Designing an antibody against ThiS

An arginine on a strand of ThiS, a thiamine biosynthesis protein from Bacillota, sits where both chains of this antibody Fv meet their target. Its long side chain offers a surface to pack against, and its charged tip can donate hydrogen bonds.

The target sequence: MIKVNGLKIEFKHGMTVADALKSAGKSPDSMTLVVLDGKLLPCGQPYKDSLADGSEIRLLPIVSGG

The starting antibody: VH: QVQLVESGGGVVQPGRSLRLSCAASGFTVSDYFMHWVRQTPDRGLEWVAIIFHNGNIKFYADSVKGRFTISRDNYKNTLYLQMNSLRAEDTAVYFCARESEPGIIGLGLAYWGQGTLVTVSS VL: DIQMTQSPSTLSASVGDRVTITCRASQSIDDYLAWYQQKPGKAPKLLIYKASNLQTGVPSRFSGSGSGTEFTLTISGLQPDDFVTYYCLQVMELATFGQGTKVEIK

The two are predicted to dock like this:
């Protein structure tokens, strides 16, 4: 099981961050930070980082009100 | 041993500026997500700002956005909060705080300084 | 913006009591919630992270539960040092504190 902003996504072997974001209906733009298991991923790349079962992804918008 | 020591608080008039410092020891400040948090008796704890461990990404609470700037000096191992256009509602004890683990955000603020008092009064 | 509503604001209890403090998030924060204790004149102390994990060095009488939008901190067998203020913190999206709960001796 993978989480994207708390939304549960089924884990599949070989799954990447990009795969999980697509499954969650997310298309992060240049104004969105991607955090994998608490670690910030480099911005503006294809997000081919490998996932493990139990991985958690958070999206932080750069221009959010907070 | 991890230590955070805030300084630079004081009494200032509305509209003026003040810079707070947070001297860190026992860890390298650039390895961590670092925060400022403030507290008043009537509003409790309020998160103010974060600087990411990479140093280029910063976020602010709406109440201070455009007026406050978080920054750090890696050679001095020190975190800063530049506070411009101060208002009476900015009167608070200001704490610096560190995330639990290097390069990790979202586990909570495990280490705190003692706080420094800022009073904005005419 | 994620709002955190903490209840009650004040709680009266006796040494040895079991008490529960509640936080409610305005939207799901999954388990990205922390609990803090704060003694007068001191910085907050982290008690619980990720909703239910006890921070190292925190007594086992403290426990946390919940996920999504509703969370509880439970203190089983209140001790004299526990009559202080408690805060929740969401860390799903930046950070937002609850308003605090003061635990007072009856």
């Amino acid at each position: 099981m993978i989480k994207v902003n708390g939304l549960k996504i089924e884990f599949k072997h070989g799954m990447t961050v990009a795969d999980a974001l697509k499954s969650a209906g997310k298309s992060p733009d240049s104004m969105t930070l991607v955090v994998l298991d608490g670690k910030l991923l480099p911005c503006g790349q294809p997000y081919k980082d490998s996932l493990a079962d139990g991985s958690e992804i958070r999206l932080l918008p750069i221009v959010s009100g907070g | 041993q991890v230590q955070l020591v805030e300084s630079g608080g004081g009494v200032v008039q509305p509209g003026r500026s003040l810079r707070l410092s947070c001297a860190a020891s026992g860890f390298t400040v650039s390895d961590y997500f670092m925060h400022w948090v403030r507290q008043t008796p009537d509003r409790g704890l309020e998160w103010v700002a974060i600087i990411f461990h990479n140093g280029n990404i910063k976020f602010y609470a709406d109440s201070v956005k455009g007026r406050f700037t978080i920054s750090r000096d890696n050679y001095k191992n020190t975190l800063y909060l530049q506070m411009n256009s101060l208002r009476a509602e900015d009167t608070a004890v200001y704490f610096c705080a560190r995330e639990s683990e290097p390069g990790i955000i979202g586990l909570g603020l495990a280490y705190w300084g003692q706080g420094t008092l800022v009073t904005v009064s005419s | 913006d994620i709002q955190m509503t903490q209840s009650p604001s004040t709680l009266s209890a006796s040494v040895g009591d079991r008490v529960t403090i509640t936080c409610r998030a305005s939207q799901s924060i999954d388990d990205y919630l922390a609990w803090y204790q704060q003694k007068p004149g001191k910085a907050p102390k982290l008690l619980i992270y990720k909703a239910s994990n006890l921070q190292t060095g925190v007594p086992s009488r403290f426990s946390g539960s919940g996920s999504g939008t509703e969370f509880t901190l439970t203190i089983s067998g209140l001790q004299p040092d526990d009559f202080v203020t408690y805060y929740c913190l969401q860390v799903m999206e930046l950070a937002t504190f609850g308003q605090g709960t003061k635990v007072e001796i009856k």

All structures and outcomes here come from computation, not measurement. Heavy and light chain residues carry the prefixes H: and L:, target residues have none, and numbering is sequential along each chain.

That arginine is R58. At the start, it hydrogen-bonds to the backbones of H:I105 and L:V91, while L:Y32 and L:M92 lie against it. The heavy chain also covers a greasy patch at L33 and L40, and the light chain forms salt bridges with K3 and E56. Each variant is built on the current lead, the best design so far, and compared with it.

Variant 1. The mutations are Y to W at position L:32 and M to T at position L:92, and the pair comes out far behind in the prediction. L:Y32 hydrogen-bonds to E56 and leans on R58, while L:M92 touches N5 and R58. Tryptophan lacks the hydroxyl and threonine has less reach, so either could disturb this pocket, but the variant has no reliable pose to inspect.

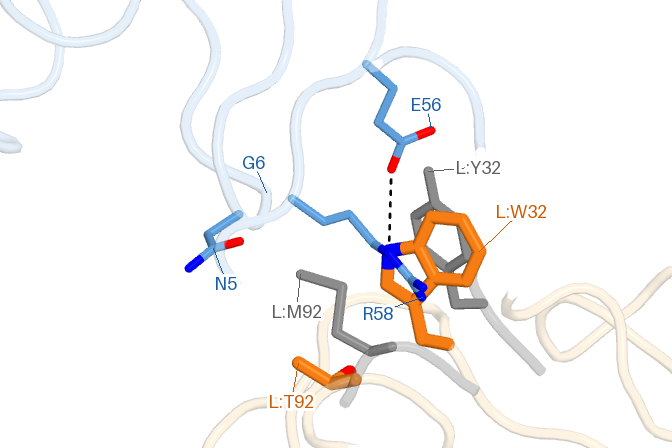
Y to W at L:32 and M to T at L:92 near N5, E56 and R58, with old side chains gray, new ones orange and target residues blue. Only one of the repeated predictions is pictured each time, with dashes for its possible hydrogen bonds; the text follows the consensus of the predictions, so the two can differ.

Variant 2. F to L at position H:59, with I to N at position H:105, comes out ahead in the prediction and becomes the current lead. The leucine keeps the phenylalanine's contact with I62 but gives up L33 and P61. H:N105 preserves the backbone hydrogen bonds to G38 and R58 and adds another to R58, as suits a polar amide beside arginine. L:E93 also settles against L60 and P61. The extra bond may help, though neither mutation is tested alone.

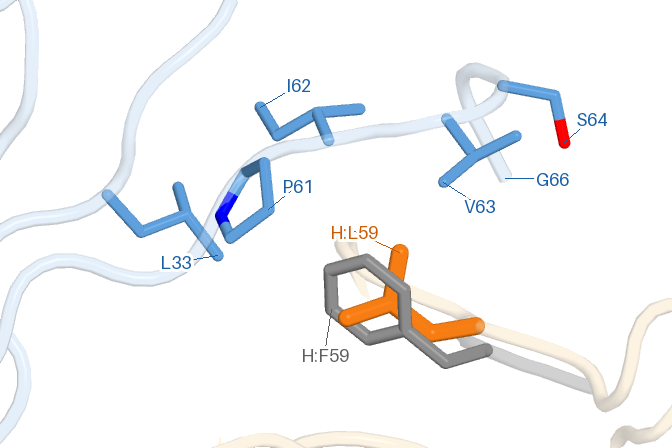
F to L at H:59, shown with L33, P61 and I62.

Variant 3. Changing D to W at position L:30 and K to H at position L:50 puts the design far behind in the prediction. L:D30 pairs with K3 and rests against G6, and L:K50 pairs with E56. Tryptophan is uncharged and histidine mostly so, which probably costs both salt bridges, although the new complex cannot be placed with confidence.

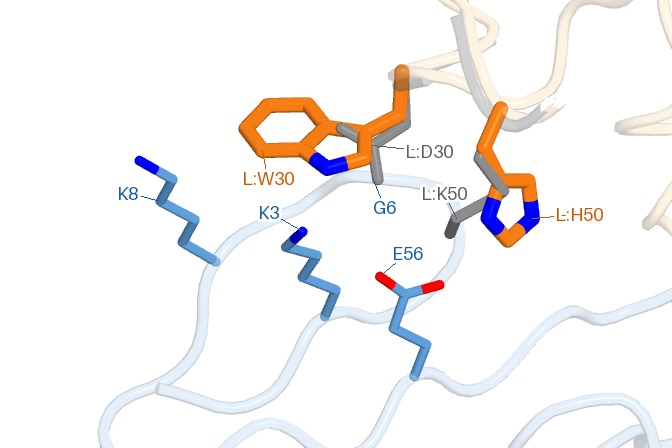
D to W at L:30 and K to H at L:50, near K3, G6 and E56.

Variant 4. With N to M at position H:54 and N to E at position H:105, the design lands far behind in the prediction. H:N54 grazes L40, whereas the methionine finds no lasting contact. H:E105 retains the backbone bonds and replaces asparagine's hydrogen bond to R58 with a salt bridge. That looks attractive, and the contacts do not explain so large a drop.

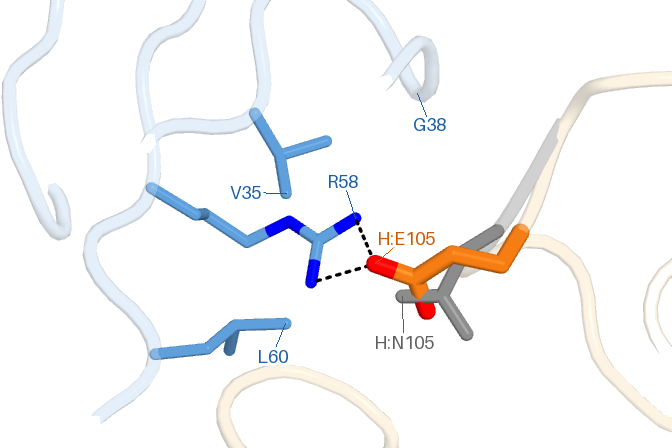
N to E at H:105, with G38, R58 and L60.

Variant 5. This one combines N to F at position H:56, N to Y at position H:105 and Y to L at position L:32. It finishes far behind in the prediction. H:N56 has no regular target contact to lose, but the other residues both touch R58. Tyrosine may crowd the arginine, and leucine cannot hydrogen-bond to E56 through its side chain. No dependable pose confirms either idea.

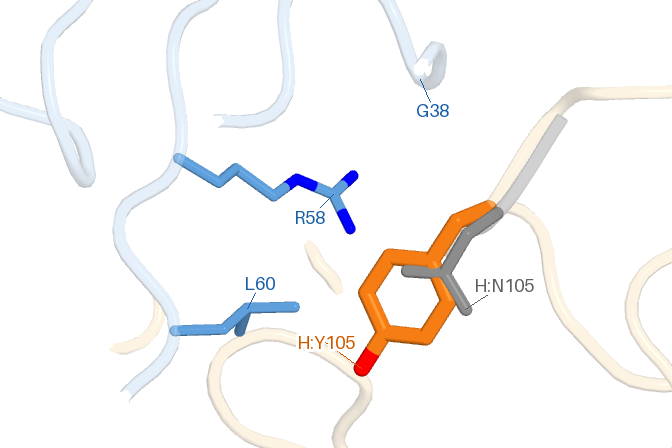
N to Y at H:105, beside G38, R58 and L60.

Variant 6. N to Y at position H:56 and Y to D at position L:32 together fall far behind in the prediction, leaving the binding mode uncertain. H:N56 lies outside the steady interface, while aspartate removes the ring against R58 and may bring negative charge close to E56. Tryptophan, leucine and aspartate all lack tyrosine's pairing of ring and hydroxyl, a plausible common cause.

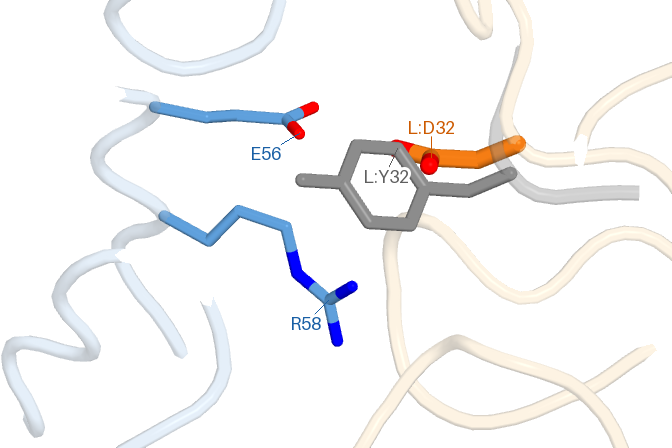
Y to D at L:32, with E56 and R58.

Variant 7. The mutations L to W at position H:59, G to E at position H:103 and M to L at position L:92 come out far behind in the prediction. In the current lead, H:L59 touches I62, H:G103 skims G38 and K39, and L:M92 lies along N5 and R58, with its backbone now bonded to R58. Added bulk or branching could upset any of these fits, but the pose is too uncertain to tell.

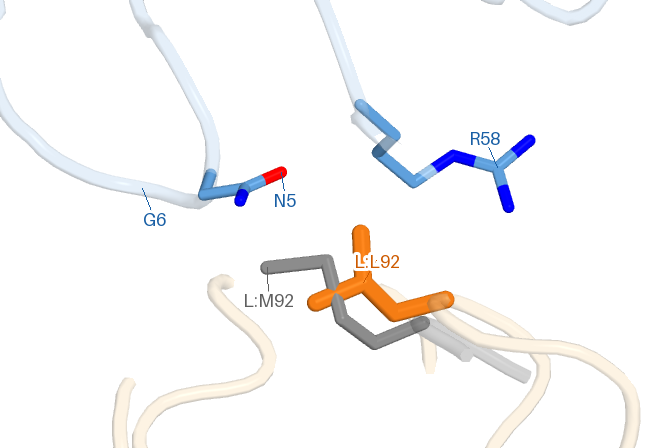
M to L at L:92 near N5, G6 and R58, with the variant overlaid on the earlier design's pose.

Variant 8. Pairing I to Y at position H:57 with N to H at position H:105 leaves the design behind in the prediction. Tyrosine extends isoleucine's contact with L33 to L40 and I62, and histidine keeps asparagine's hydrogen bonds to G38 and R58. However, L:E93 loses touch with P61. The larger rings may shift the fit, and broader coverage of the greasy patch brings no net gain here.

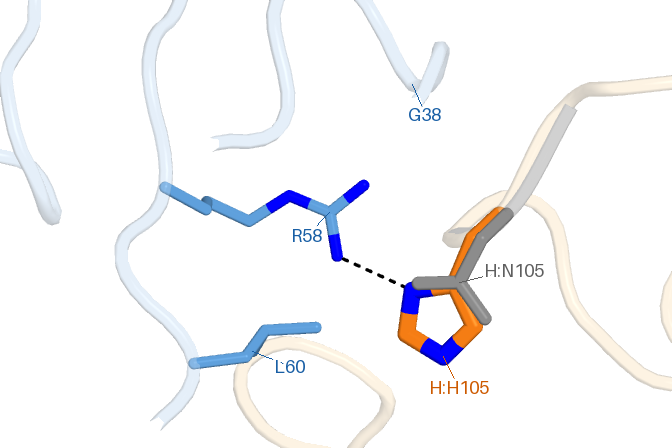
N to H at H:105, alongside G38, R58 and L60.

Variant 9. G to N at position H:106 plus D to N at position L:30 ends up far behind in the prediction, without a trustworthy pose. H:G106 just brushes R58, where there may be little room for a side chain. At L:30, asparagine keeps aspartate's shape and could ease repulsion from nearby E56, but it gives up the charge that pairs with K3.

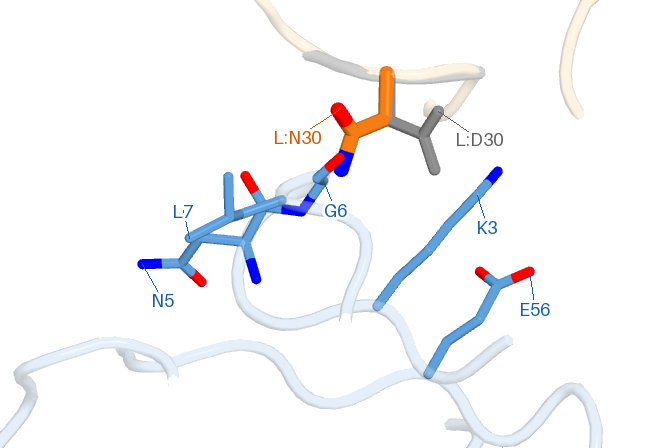
D to N at L:30 near K3, G6 and E56, with the variant overlaid on the earlier design's pose.

Variant 10. Next come I to M at position H:57 and N to G at position H:105, and the prediction places them far behind. Methionine is a floppier partner for L33 than isoleucine. Glycine removes the amide beside R58 and may loosen the backbone that bonds to G38 and R58. Both explanations are tentative, since the variant has no well-defined placement.

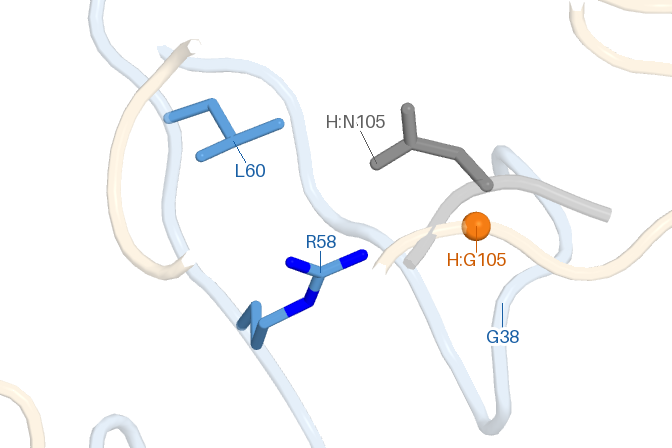
N to G at H:105, with G38, R58 and L60.

Variant 11. F to I at position H:52, N to Q at position H:105 and D to E at position L:30 come out far behind in the prediction. Isoleucine removes the ring covering L33 and L40. The other mutations keep their chemistry but add a carbon, which could misalign the amide at R58 and the acid at K3. The modelled complex is too unreliable to separate these effects.

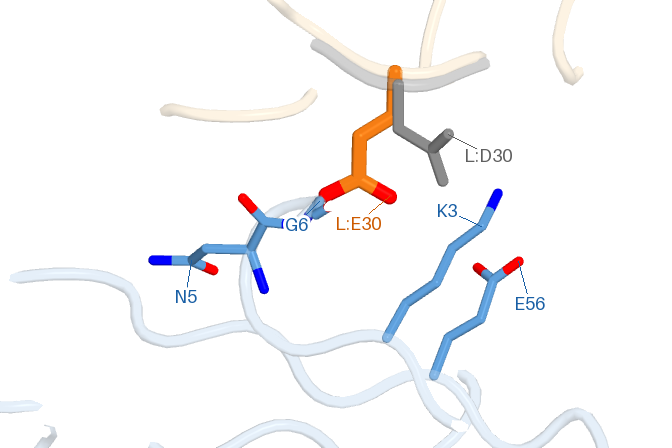
D to E at L:30, near K3, G6 and E56.

Variant 12. Here the mutations are H to D at position H:53, K to L at position H:58 and L to V at position H:59. The design moves ahead in the prediction and takes over as the current lead. Neither H:53 nor H:58 touches the target consistently, before or after, and valine loses leucine's contact with I62. These contacts do not account for the gain, which might reflect loop shape or a more negative charge.

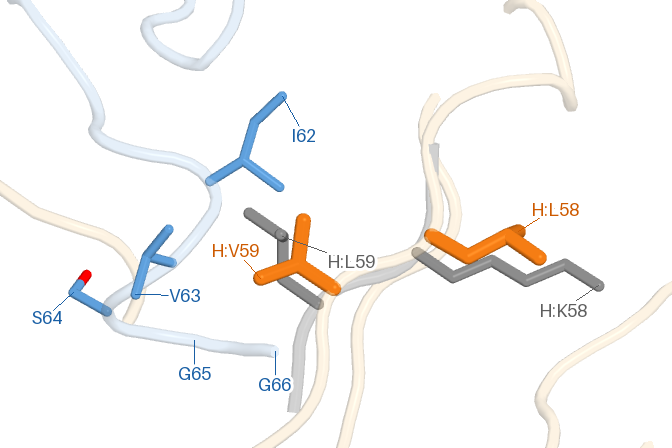
K to L at H:58 and L to V at H:59, with target residues I62 through G66.

Variant 13. Combining I to Q at position H:104, M to W at position L:92 and L to S at position L:94 drops the design far behind in the prediction. H:I104 rests on G38 and K39, L:M92 on N5 and R58, and L:L94 only grazes S64. Glutamine and serine give up hydrophobic surface, while tryptophan may not fit methionine's space. No convincing pose emerges to show which matters.

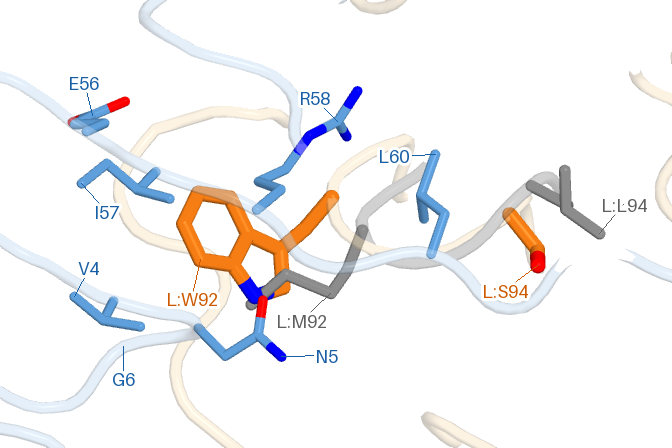
M to W at L:92 and L to S at L:94, with N5, R58 and L60.

Variant 14. V to A at position H:59 with E to W at position L:93 comes out about level in the prediction, so the current lead stays. Neither valine nor alanine holds a contact with the target. Tryptophan trades glutamate's contact with P61 for N5 and L60. A large ring evidently fits here in the model, though the two mutations could be offsetting each other.

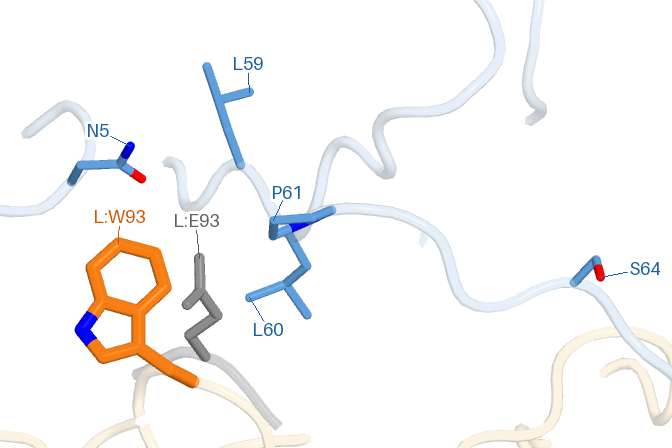
E to W at L:93, near N5, L60 and P61.

Variant 15. The prediction puts V to F at position H:59 with M to D at position L:92 far behind, and leaves the pose unresolved. Phenylalanine replaces a valine that makes no steady contact, but it was accommodated in the starting design, so suspicion leans toward aspartate. Although its charge complements R58, it lacks methionine's long, flexible, nonpolar chain against N5 and R58.

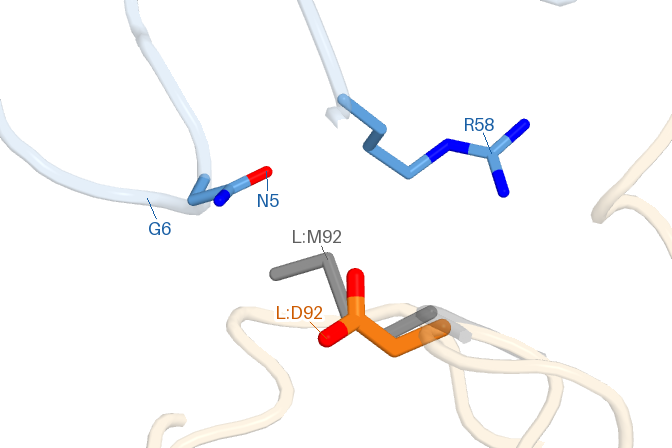
M to D at L:92 near N5, G6 and R58, with the variant overlaid on the earlier design's pose.

Variant 16. V to L at position H:59 with E to F at position L:93 comes out ahead in the prediction, giving a new current lead. Leucine reaches lightly to L33 and I62, which valine misses. Phenylalanine leaves glutamate's contact with P61 to lie against N5 and L60, a natural hydrophobic partner for a ring. Tryptophan reached the same residues without a net gain, so the credit could belong to either mutation or both.

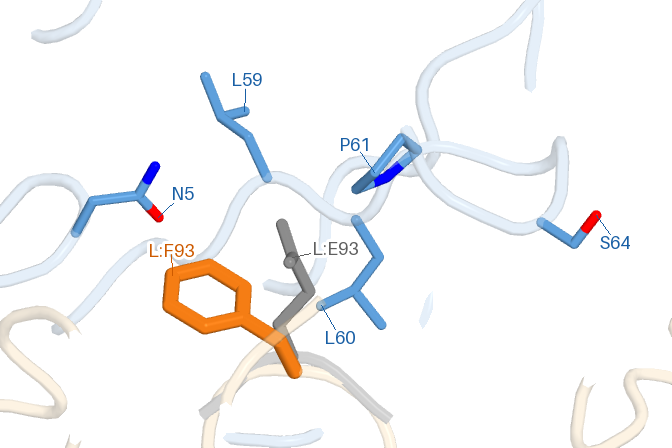
E to F at L:93, with N5, L60 and P61.

Variant 17. F to V at position H:52 and I to E at position H:57 slip behind in the prediction. Valine keeps phenylalanine's contact with L40 but loses L33. Glutamate touches both leucines, where isoleucine touched only L33, yet it places a charge on a greasy surface. Less hydrophobic cover is a likely cause.

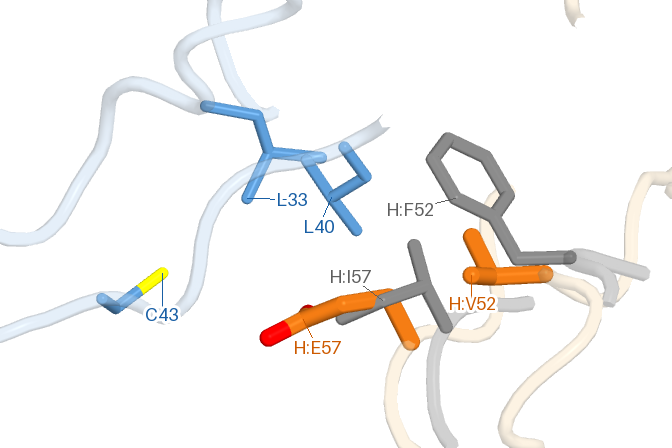
F to V at H:52 and I to E at H:57, beside L33, L40 and C43.

The best design overall is variant 16, which comes out far ahead of the start in the prediction and has a confidently modelled interface. It carries H:D53, H:L58, H:L59, H:N105 and L:F93.

Its sequence: VH: QVQLVESGGGVVQPGRSLRLSCAASGFTVSDYFMHWVRQTPDRGLEWVAIIFDNGNILLYADSVKGRFTISRDNYKNTLYLQMNSLRAEDTAVYFCARESEPGINGLGLAYWGQGTLVTVSS VL: DIQMTQSPSTLSASVGDRVTITCRASQSIDDYLAWYQQKPGKAPKLLIYKASNLQTGVPSRFSGSGSGTEFTLTISGLQPDDFVTYYCLQVMFLATFGQGTKVEIK

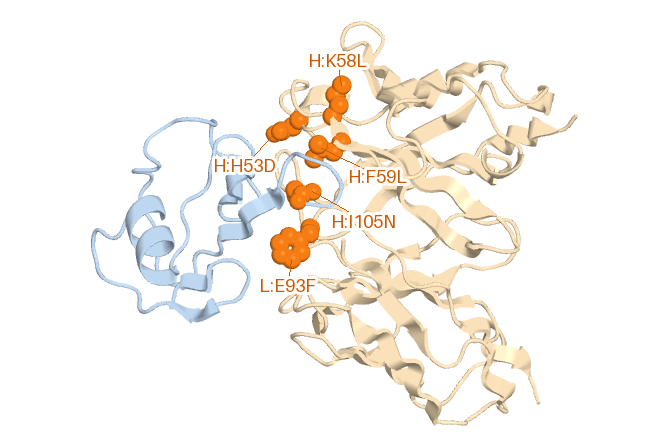
The final complex, with the target pale blue, the binder pale orange and side chains that differ from the start as orange spheres.

The predictions favor a binder that encloses R58, with a compact, neutral amide at H:105, tyrosine at L:32, methionine at L:92, and backbone hydrogen bonds from H:105, L:91 and L:92. Around that center, they favor aspartate at L:30 for K3, lysine at L:50 and the L:32 hydroxyl for E56, and hydrophobic cover: H:F52 and H:I57 over the L33 and L40 patch, H:I104 on G38 and K39, and L:F93 on N5 and L60.

The edge positions H:53, H:58, H:59 and L:93 appear to leave the most room for change. The predictions argue against resizing the residues around R58, neutralizing the salt bridges or putting charge on the leucine patch. Because every variant changes several residues, these preferences remain inferences about any one position.